Side-chain replacements in a minibinder against a heavy metal-responsive transcriptional regulator

The target was a heavy metal-responsive transcriptional regulator from Myxococcota.

Target sequence: MGDGTFTIGTLARRAAVGVQTIRSSERTGLLPQPTRAKGGYRRYGDDAVARLQFVRHATQLGFTLAETKELLALRARQGAPCGTVRRRAEEKLAAIEQKLTELRELRDAVARLVRTCSGDTAVEHCSILAALGEPDTSKKGKSACPPQPRHPAPLPVSRASKRVNAASKTV

Starting binder sequence: SIRSAIIAGLRGLNSFKELRQFIQELRDAGFSPAVQKIASQQLSDFEEDDDDDDDDDNSDSFWFQRQFVQHELEEALKKAEDDQ

Computed backbone of the complex, before any changes:
């Protein structure tokens, strides 16, 4: 029997996000400030669920939060031309294609290392570890821009939940 | 640079627990008033205890929140650089 509004805890469950994410969304302007009910607690409607889902989907496609905020502003303008949205999407597609090329090159390099190691030896004889320890490369700098791997600092943080980002590590 | 190291450290985190600890370290390190403000706001959000604990290790929820933290930190770090 709700009046079409619900609490922050219910919003978190319906949008499948944490309460801290809802608060961050309000602070950054991606979610409008909610109305307050008697007792001062926040009230949300179904539009908040849809908006959080939109933001999550956009960020999953690689849009930054700043870019997502611009998309939301364009959507709110009645009659706004879709050409601006299309252009932003085309820019993301180009960035994705470049990342696919970089990942393909990384995959090929790792595959070559795997083929050189049978896996039946002790680590002291591992060709993969030996190849990683070699100091120099010949100057085969095909215009592939070798430094494009994000210089990700090899962080002390566990990699258990970053399956995709683990593949971007270059040695 | 300090900015690049902070963002790289953030991107390497894998859980809400690690994220909270990282933000506490940023607040305590005293990089700039803008960074301290964002860190304090984020930590205040973690103090809410309204049944959101069961999803703390949900990878989708964590990665989504990390996007917001990164966004706010990048803005605060740019402001600190511009003020110099």
């Amino acid at each position: 029997m709700g009046d079409g509004t619900f609490t922050i805890g219910t919003l978190a469950r319906r949008a499948a996000v944490g309460v801290q994410t809802i608060r961050s969304s309000e602070r950054t302007g991606l979610l409008p400030q909610p109305t307050r009910a008697k007792g001062g607690y926040r009230r949300y409607g179904d539009d908040a669920v849809a908006r959080l889902q939109f933001v999550r989907h956009a960020t999953q496609l690689g849009f930054t939060l700043a870019e997502t905020k611009e998309l939301l502003a364009l959507r709110a303008r009645q009659g706004a031309p879709c050409g601006t949205v299309r252009r932003r999407a085309e820019e993301k597609l180009a960035a994705i294609e470049q990342k696919l090329t970089e990942l393909r090159e990384l995959r090929d390099a790792v595959a070559r290392l795997v083929r050189t190691c049978s896996g039946d030896t002790a680590v002291e004889h591992c060709s993969i570890l030996a190849a990683l320890g070699e100091p120099d490369t010949s100057k085969k700098g095909k215009s592939a821009c070798p430094p494009q791997p994000r210089h990700p600092a090899p962080l002390p943080v566990s990699r258990a939940s970053k399956r995709v980002n683990a593949a971007s590590k270059t040695v | 640079s300090i900015r690049s190291a902070i963002i790289a450290g953030l991107r390497g985190l894998n859980s809400f627990k690690e994220l909270r600890q990282f933000i506490q370290e940023l607040r305590d390190a005293g990089f700039s008033p803008a960074v301290q403000k964002i860190a304090s706001q984020q930590l205040s959000d973690f103090e809410e205890d309204d049944d959101d604990d069961d999803d703390d290790d949900n990878s989708d929820s964590f990665w989504f929140q990390r996007q917001f933290v990164q966004h706010e930190l990048e803005e605060a770090l740019k402001k600190a650089e511009d003020d110099q």

All structures and outcomes here were computed, so any change in binding is a prediction and not a measurement.

The first candidate changed the binder's Gln41 to Val and Arg66 to Gly, and the modelled interface deteriorated sharply. Gln41, in the binder's third helix, had rested against the target's Arg27. Arg66, in the fifth helix, had sat near the like charge of the target's Lys162. No reliable bound arrangement was found for the candidate. Removing a repulsion might have helped, but glycine and valine both suit helices less well than the residues they replaced, and the harm could not be assigned to either alone. The starting design remained the template, the best design so far and the basis for the next candidate.

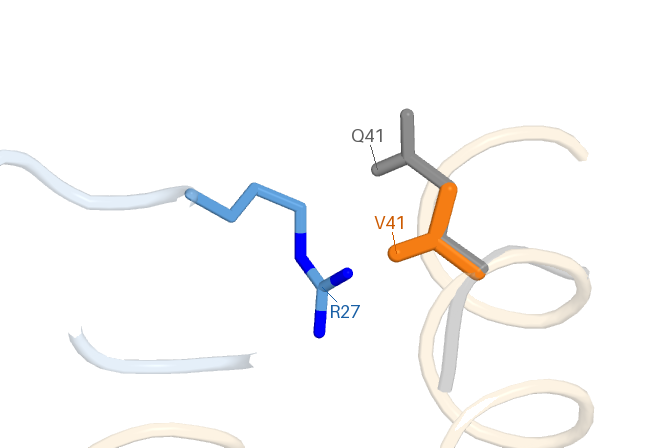
Gln41 to Val beside the target's Arg27, with the old side chain in gray, the new one in orange and target residues in blue. Only one of the repeated predictions is pictured each time, with dashes for its possible hydrogen bonds; the text follows the consensus of the predictions, so the two can differ.

Replacing Asp49 with Ala, in a binder loop, was predicted to be advantageous. The aspartate had made no consistent contact with the target, whereas the alanine grazed the target's Val19 and Gln20, and the binder settled in a shifted position. A small nonpolar group may sit more easily beside a valine than a carboxylate, which prefers to stay in water. The new contacts were faint, so the shift may have mattered as much. Ala49 entered the template.

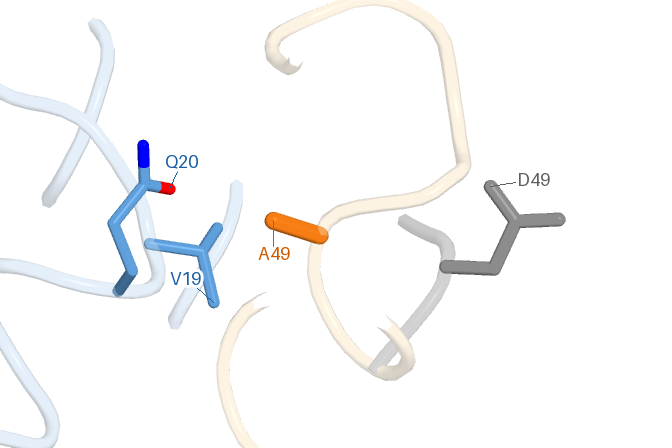
Asp49 to Ala, with the target's Val19 and Gln20.

The next candidate combined Asp54 to Gln with Phe64 to Leu, and the modelled interface improved. Position 54, in the binder's fourth helix, had no lasting target contact with either side chain. In the fifth helix, Phe64 had lain against the target's Val17, Thr21, Val55 and Arg56. Leu64 kept Thr21 and Arg56, gave up the two valines and reached Thr59. As the binder moved, its Phe68 picked up the target's Val55 and its Glu72 formed a hydrogen bond to the target's Ser24. The smaller hydrophobic residue may have let the helix reseat, but the loss of a negative charge at position 54 could also have contributed. Both replacements were carried forward.

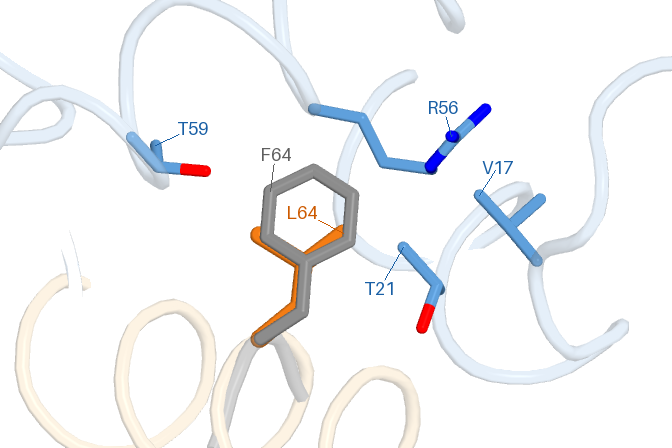
Phe64 to Leu, with the target's Val17, Thr21, Arg56 and Thr59.

Gln42 to Pro together with Phe46 to Tyr, both in the binder's third helix, was predicted to be severely damaging. Gln42 had hydrogen-bonded to the target's Ser24, and Phe46 had only brushed the target's Gln20. The candidate could not be placed on the target with any certainty. Proline cannot make that side-chain bond and also lacks the backbone hydrogen that holds a helix together. That made it the likelier cause, although the tyrosine was not tested separately. The template was kept.

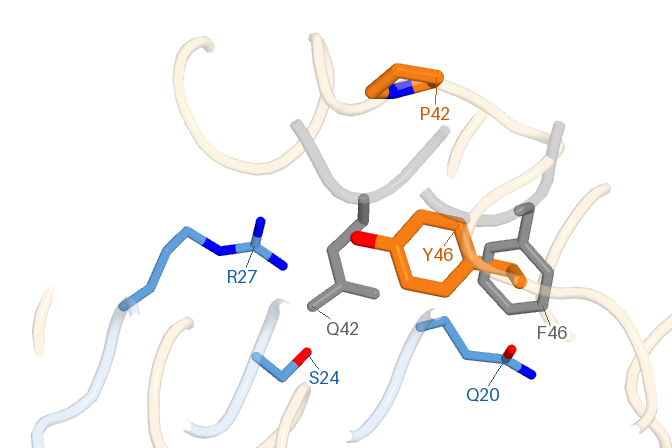
Gln42 to Pro and Phe46 to Tyr, with the target's Gln20, Ser24 and Arg27.

With Asp52 changed to Glu in the binder's fourth helix, the modelled interface was essentially unchanged. Neither residue held a contact with the target. The replacement preserved the charge and added one methylene group, which apparently brought nothing within reach. The template retained Asp52.

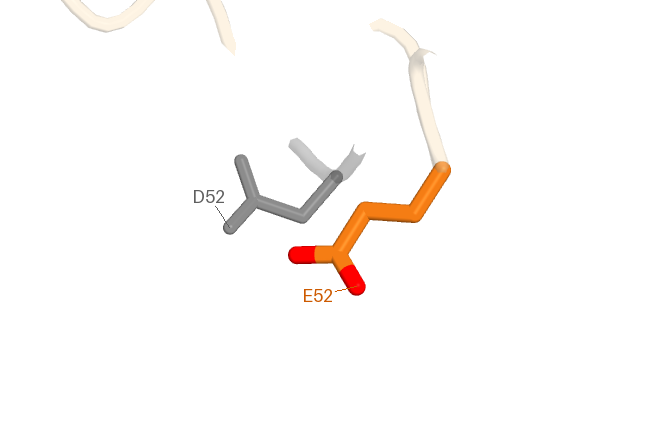
Asp52 to Glu, with no target residue near enough to be drawn.

A candidate carrying Phe68 to Asn and Glu72 to Arg, both in the binder's fifth helix, made the modelled interface deteriorate drastically. The Phe68 ring had been surrounded by the target's Thr21, Ser24, Ser25, Leu30, Val55 and Leu65. Glu72 had formed a salt bridge with the target's Arg27, hydrogen-bonded to Ser24 and leaned on Thr28. No dependable complex emerged afterwards. A small polar asparagine would fill that partly hydrophobic pocket poorly, and an arginine would face Arg27 with a like charge. Either could have been enough, and both were discarded.

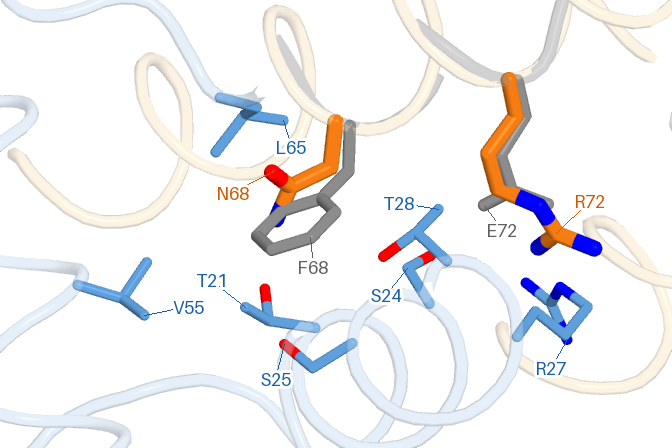
Phe68 to Asn and Glu72 to Arg, with the target's Thr21, Ser24, Ser25, Arg27, Thr28, Val55 and Leu65.

Gln41 to Arg, made alone, was predicted to be damaging. Like the glutamine, the arginine lay against the target's Arg27, but it brought a positive charge with it. The binder shifted, and although its Leu64 gained the target's Val55, Phe68 lost that residue and Glu72 lost its hydrogen bond to Ser24. Repulsion between the two arginines was a plausible cause, with effects reaching from the third helix to the fifth. Gln41 stayed in the template.

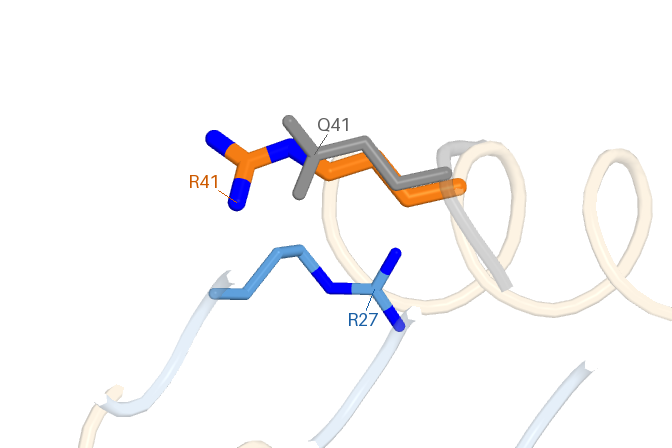
Gln41 to Arg, with the target's Arg27.

The modelled interface deteriorated when Asp60, in the binder's fifth helix, was changed to Leu. The aspartate had lain against the target's Arg159 and formed a salt bridge with it. The leucine made only a glancing contact with the target's Gln60. A charge pair thus seemed to have been traded for a hydrophobic side chain with little to bury itself against. The replacement was not adopted.

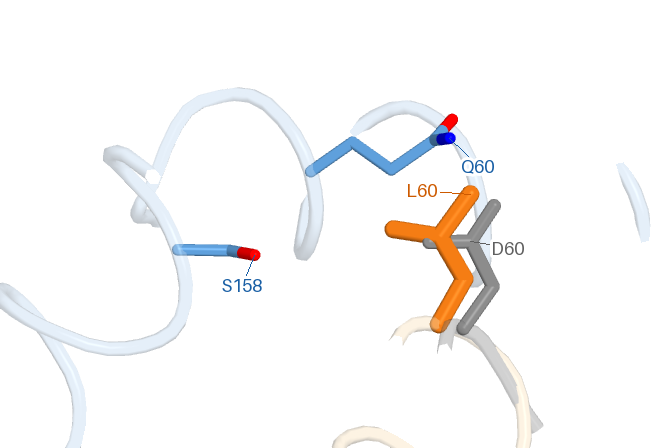
Asp60 to Leu, with the target's Gln60 and Ser158.

Shortening the binder's Leu64 to Ala was predicted to be highly damaging. The leucine had fitted among the target's Thr21, Arg56 and Thr59, and without it no credible binding position was obtained. Alanine favors helices, so lost packing was a better explanation than a disrupted fold. A lone methyl group was probably too small to cover the surface that leucine, and phenylalanine before it, had occupied. The template kept Leu64.

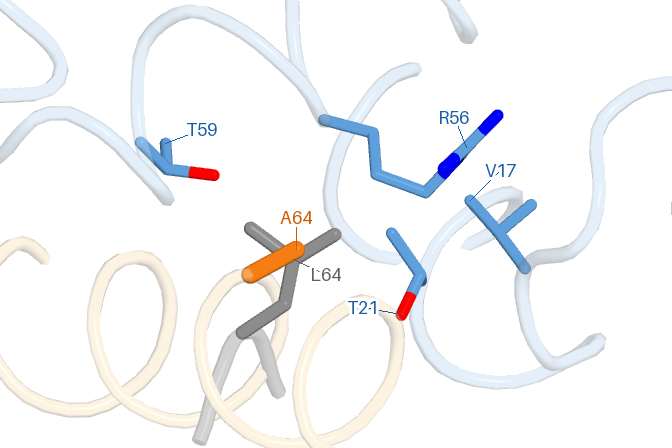
Leu64 to Ala, with the target's Val17, Thr21, Arg56 and Thr59.

For the binder's Glu72 to Asp, the outcome was a steep deterioration of the modelled interface. The aspartate still formed the salt bridge with the target's Arg27, but it no longer bonded to Ser24 or touched Thr28. Nearby, the binder's His71 also lost Thr28, and the target's Val55 passed from Phe68 to Leu64. Negative charge alone was evidently insufficient here. The extra length of glutamate probably let it meet Arg27 while the rest of the helix stayed seated. Glu72 was retained.

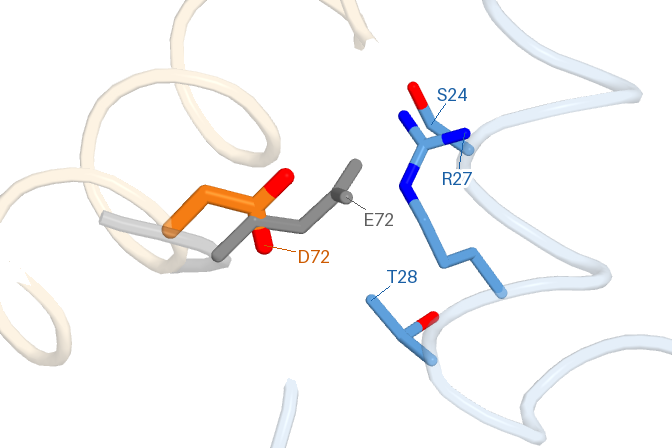
Glu72 to Asp, with the target's Ser24, Arg27 and Thr28.

Changing Gln65 to His, in the binder's fifth helix, improved the modelled interface. The glutamine had touched the target's Gln20 and hydrogen-bonded to Ser24 and to both the side chain and backbone of Thr21. The histidine kept the Gln20 contact and the bond to the Thr21 side chain, and the binder adjusted its position. Since hydrogen bonds were lost, the contacts did not account for the gain. One possibility was that a ring, with fewer rotatable bonds, costs less to hold in place. His65 became part of the template.

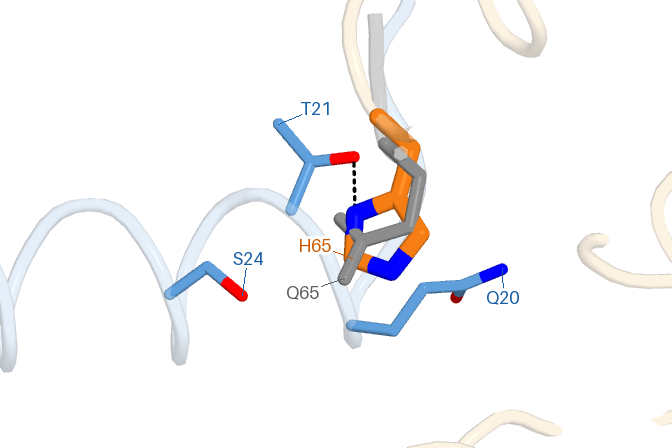
Gln65 to His, with the target's Gln20, Thr21 and Ser24.

Ser61 to Ala, in the same helix, was predicted to be tolerated, with no clear gain or loss. The serine had skimmed the target's Ala16, Val17 and Gly18, and the alanine lightly met Ala16 and Thr21. With a shift of the binder, its Ala49 settled against the target's Val19 and its His65 bonded to the backbone of Thr21. These additions brought no net benefit, but the result suggested that the serine hydroxyl was dispensable. The template was left as it was.

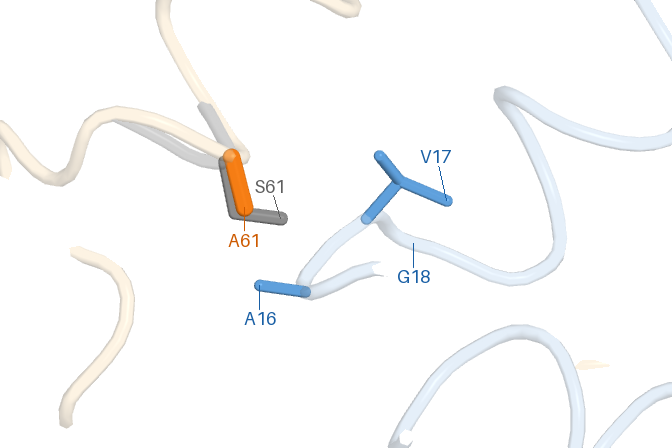
Ser61 to Ala, with the target's Ala16, Val17 and Gly18.

At the same position, Ser61 to Pro caused the modelled interface to deteriorate. Of the serine's light contacts, only the one with the target's Ala16 survived. The binder moved so that its Asp60 lay against the target's Val17 and Thr21 and hydrogen-bonded to the latter. Because alanine had been tolerated, the missing hydroxyl was an unlikely cause. Proline's constrained backbone, or the relocation of Asp60, fitted better. Ser61 remained.

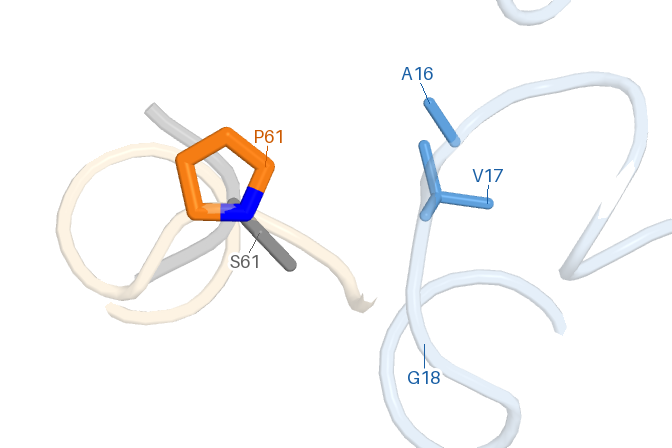
Ser61 to Pro, with the target's Ala16, Val17 and Gly18.

Arg11 to His, in the binder's first helix, made no appreciable difference to the modelled interface. The binder's placement changed, but neither side chain engaged the target consistently, which would explain why a different size and charge mattered so little. The replacement was not carried forward.

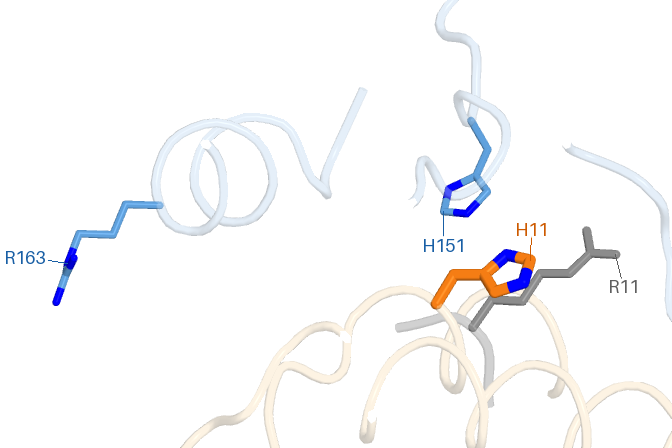
Arg11 to His, with the target's His151 and Arg163.

Pairing Phe46 to Ile with Glu72 to Lys was predicted to be very damaging. In the template, the binder's Phe46 made only marginal contact with the target's Gln20, while Glu72 paired with Arg27 and rested on Thr28. The candidate had no well-defined bound position. Lysine would turn the attraction to Arg27 into repulsion, in keeping with the earlier candidate that carried Arg72. Both charge reversals came with a second replacement, however, so a contribution from Ile46 could not be excluded. The template was unchanged.

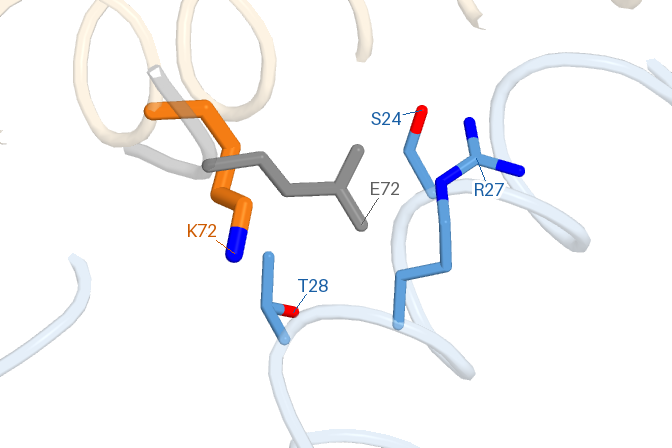
Glu72 to Lys, with the target's Ser24, Arg27 and Thr28.

Returning the binder's Leu64 to Phe was predicted to be tolerated, leaving the interface about as good as before. The ring kept the target's Thr21 and Arg56, regained Val17 and Val55 and let go of Thr59, while the binder shifted and its Phe68 lost Val55. Either large hydrophobic residue therefore appeared to serve. This also cautioned against crediting leucine for the earlier gain made alongside Gln54, although the template had acquired His65 since then. Leu64 was kept.

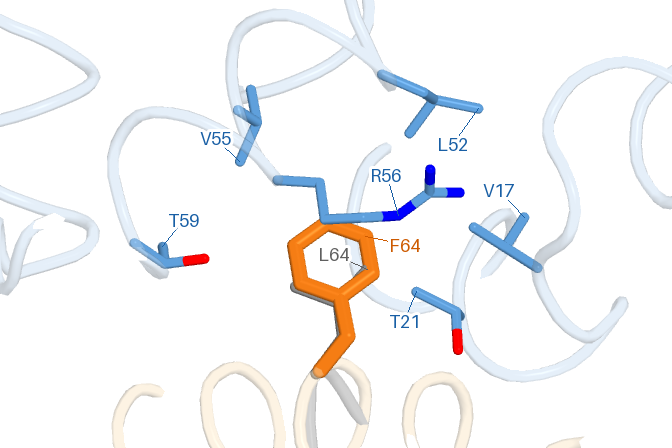
Leu64 to Phe, with the target's Val17, Thr21, Leu52, Val55, Arg56 and Thr59.

The best design overall carried Asp49 to Ala, Asp54 to Gln, Phe64 to Leu and Gln65 to His. Its modelled interface was confidently placed and greatly improved over that of the starting design.

Final binder sequence: SIRSAIIAGLRGLNSFKELRQFIQELRDAGFSPAVQKIASQQLSDFEEADDDDQDDDNSDSFWLHRQFVQHELEEALKKAEDDQ

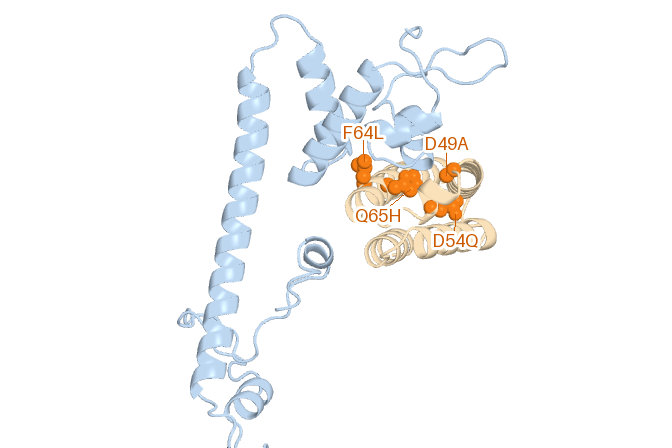
The final complex, with the target in pale blue, the binder in pale orange and the side chains that differ from the start as orange spheres.

The predictions favored a binder whose fifth helix carried the core of the interface. Position 64 needed a large hydrophobic side chain, Leu or Phe, against the target's Thr21 and Arg56. Phe68 filled the neighboring pocket bounded by the target's Leu30, Val55 and Leu65, though it was never replaced alone. His was preferred to Gln at position 65, beside the target's Gln20 and Thr21. Position 72 called for glutamate, with both the charge to pair with the target's Arg27 and the length to lie against Thr28.

Around that core, the final model matched the target's arginines with acidic residues from the third helix, Asp45 with Arg23 and Arg27, and Glu48 with Arg23 and Arg42, although neither binder position was varied. Neutral Gln was favored over Arg at position 41, and Gln42 supplied a hydrogen bond to the target's Ser24. Ala was favored over Asp at position 49, and Asp over Leu at position 60, where the aspartate ended up bonded to the target's Gln60. The predictions argued against positive charge near the target's Arg27, shortening Leu64 to Ala or Glu72 to Asp, and placing proline in the helices that meet the target.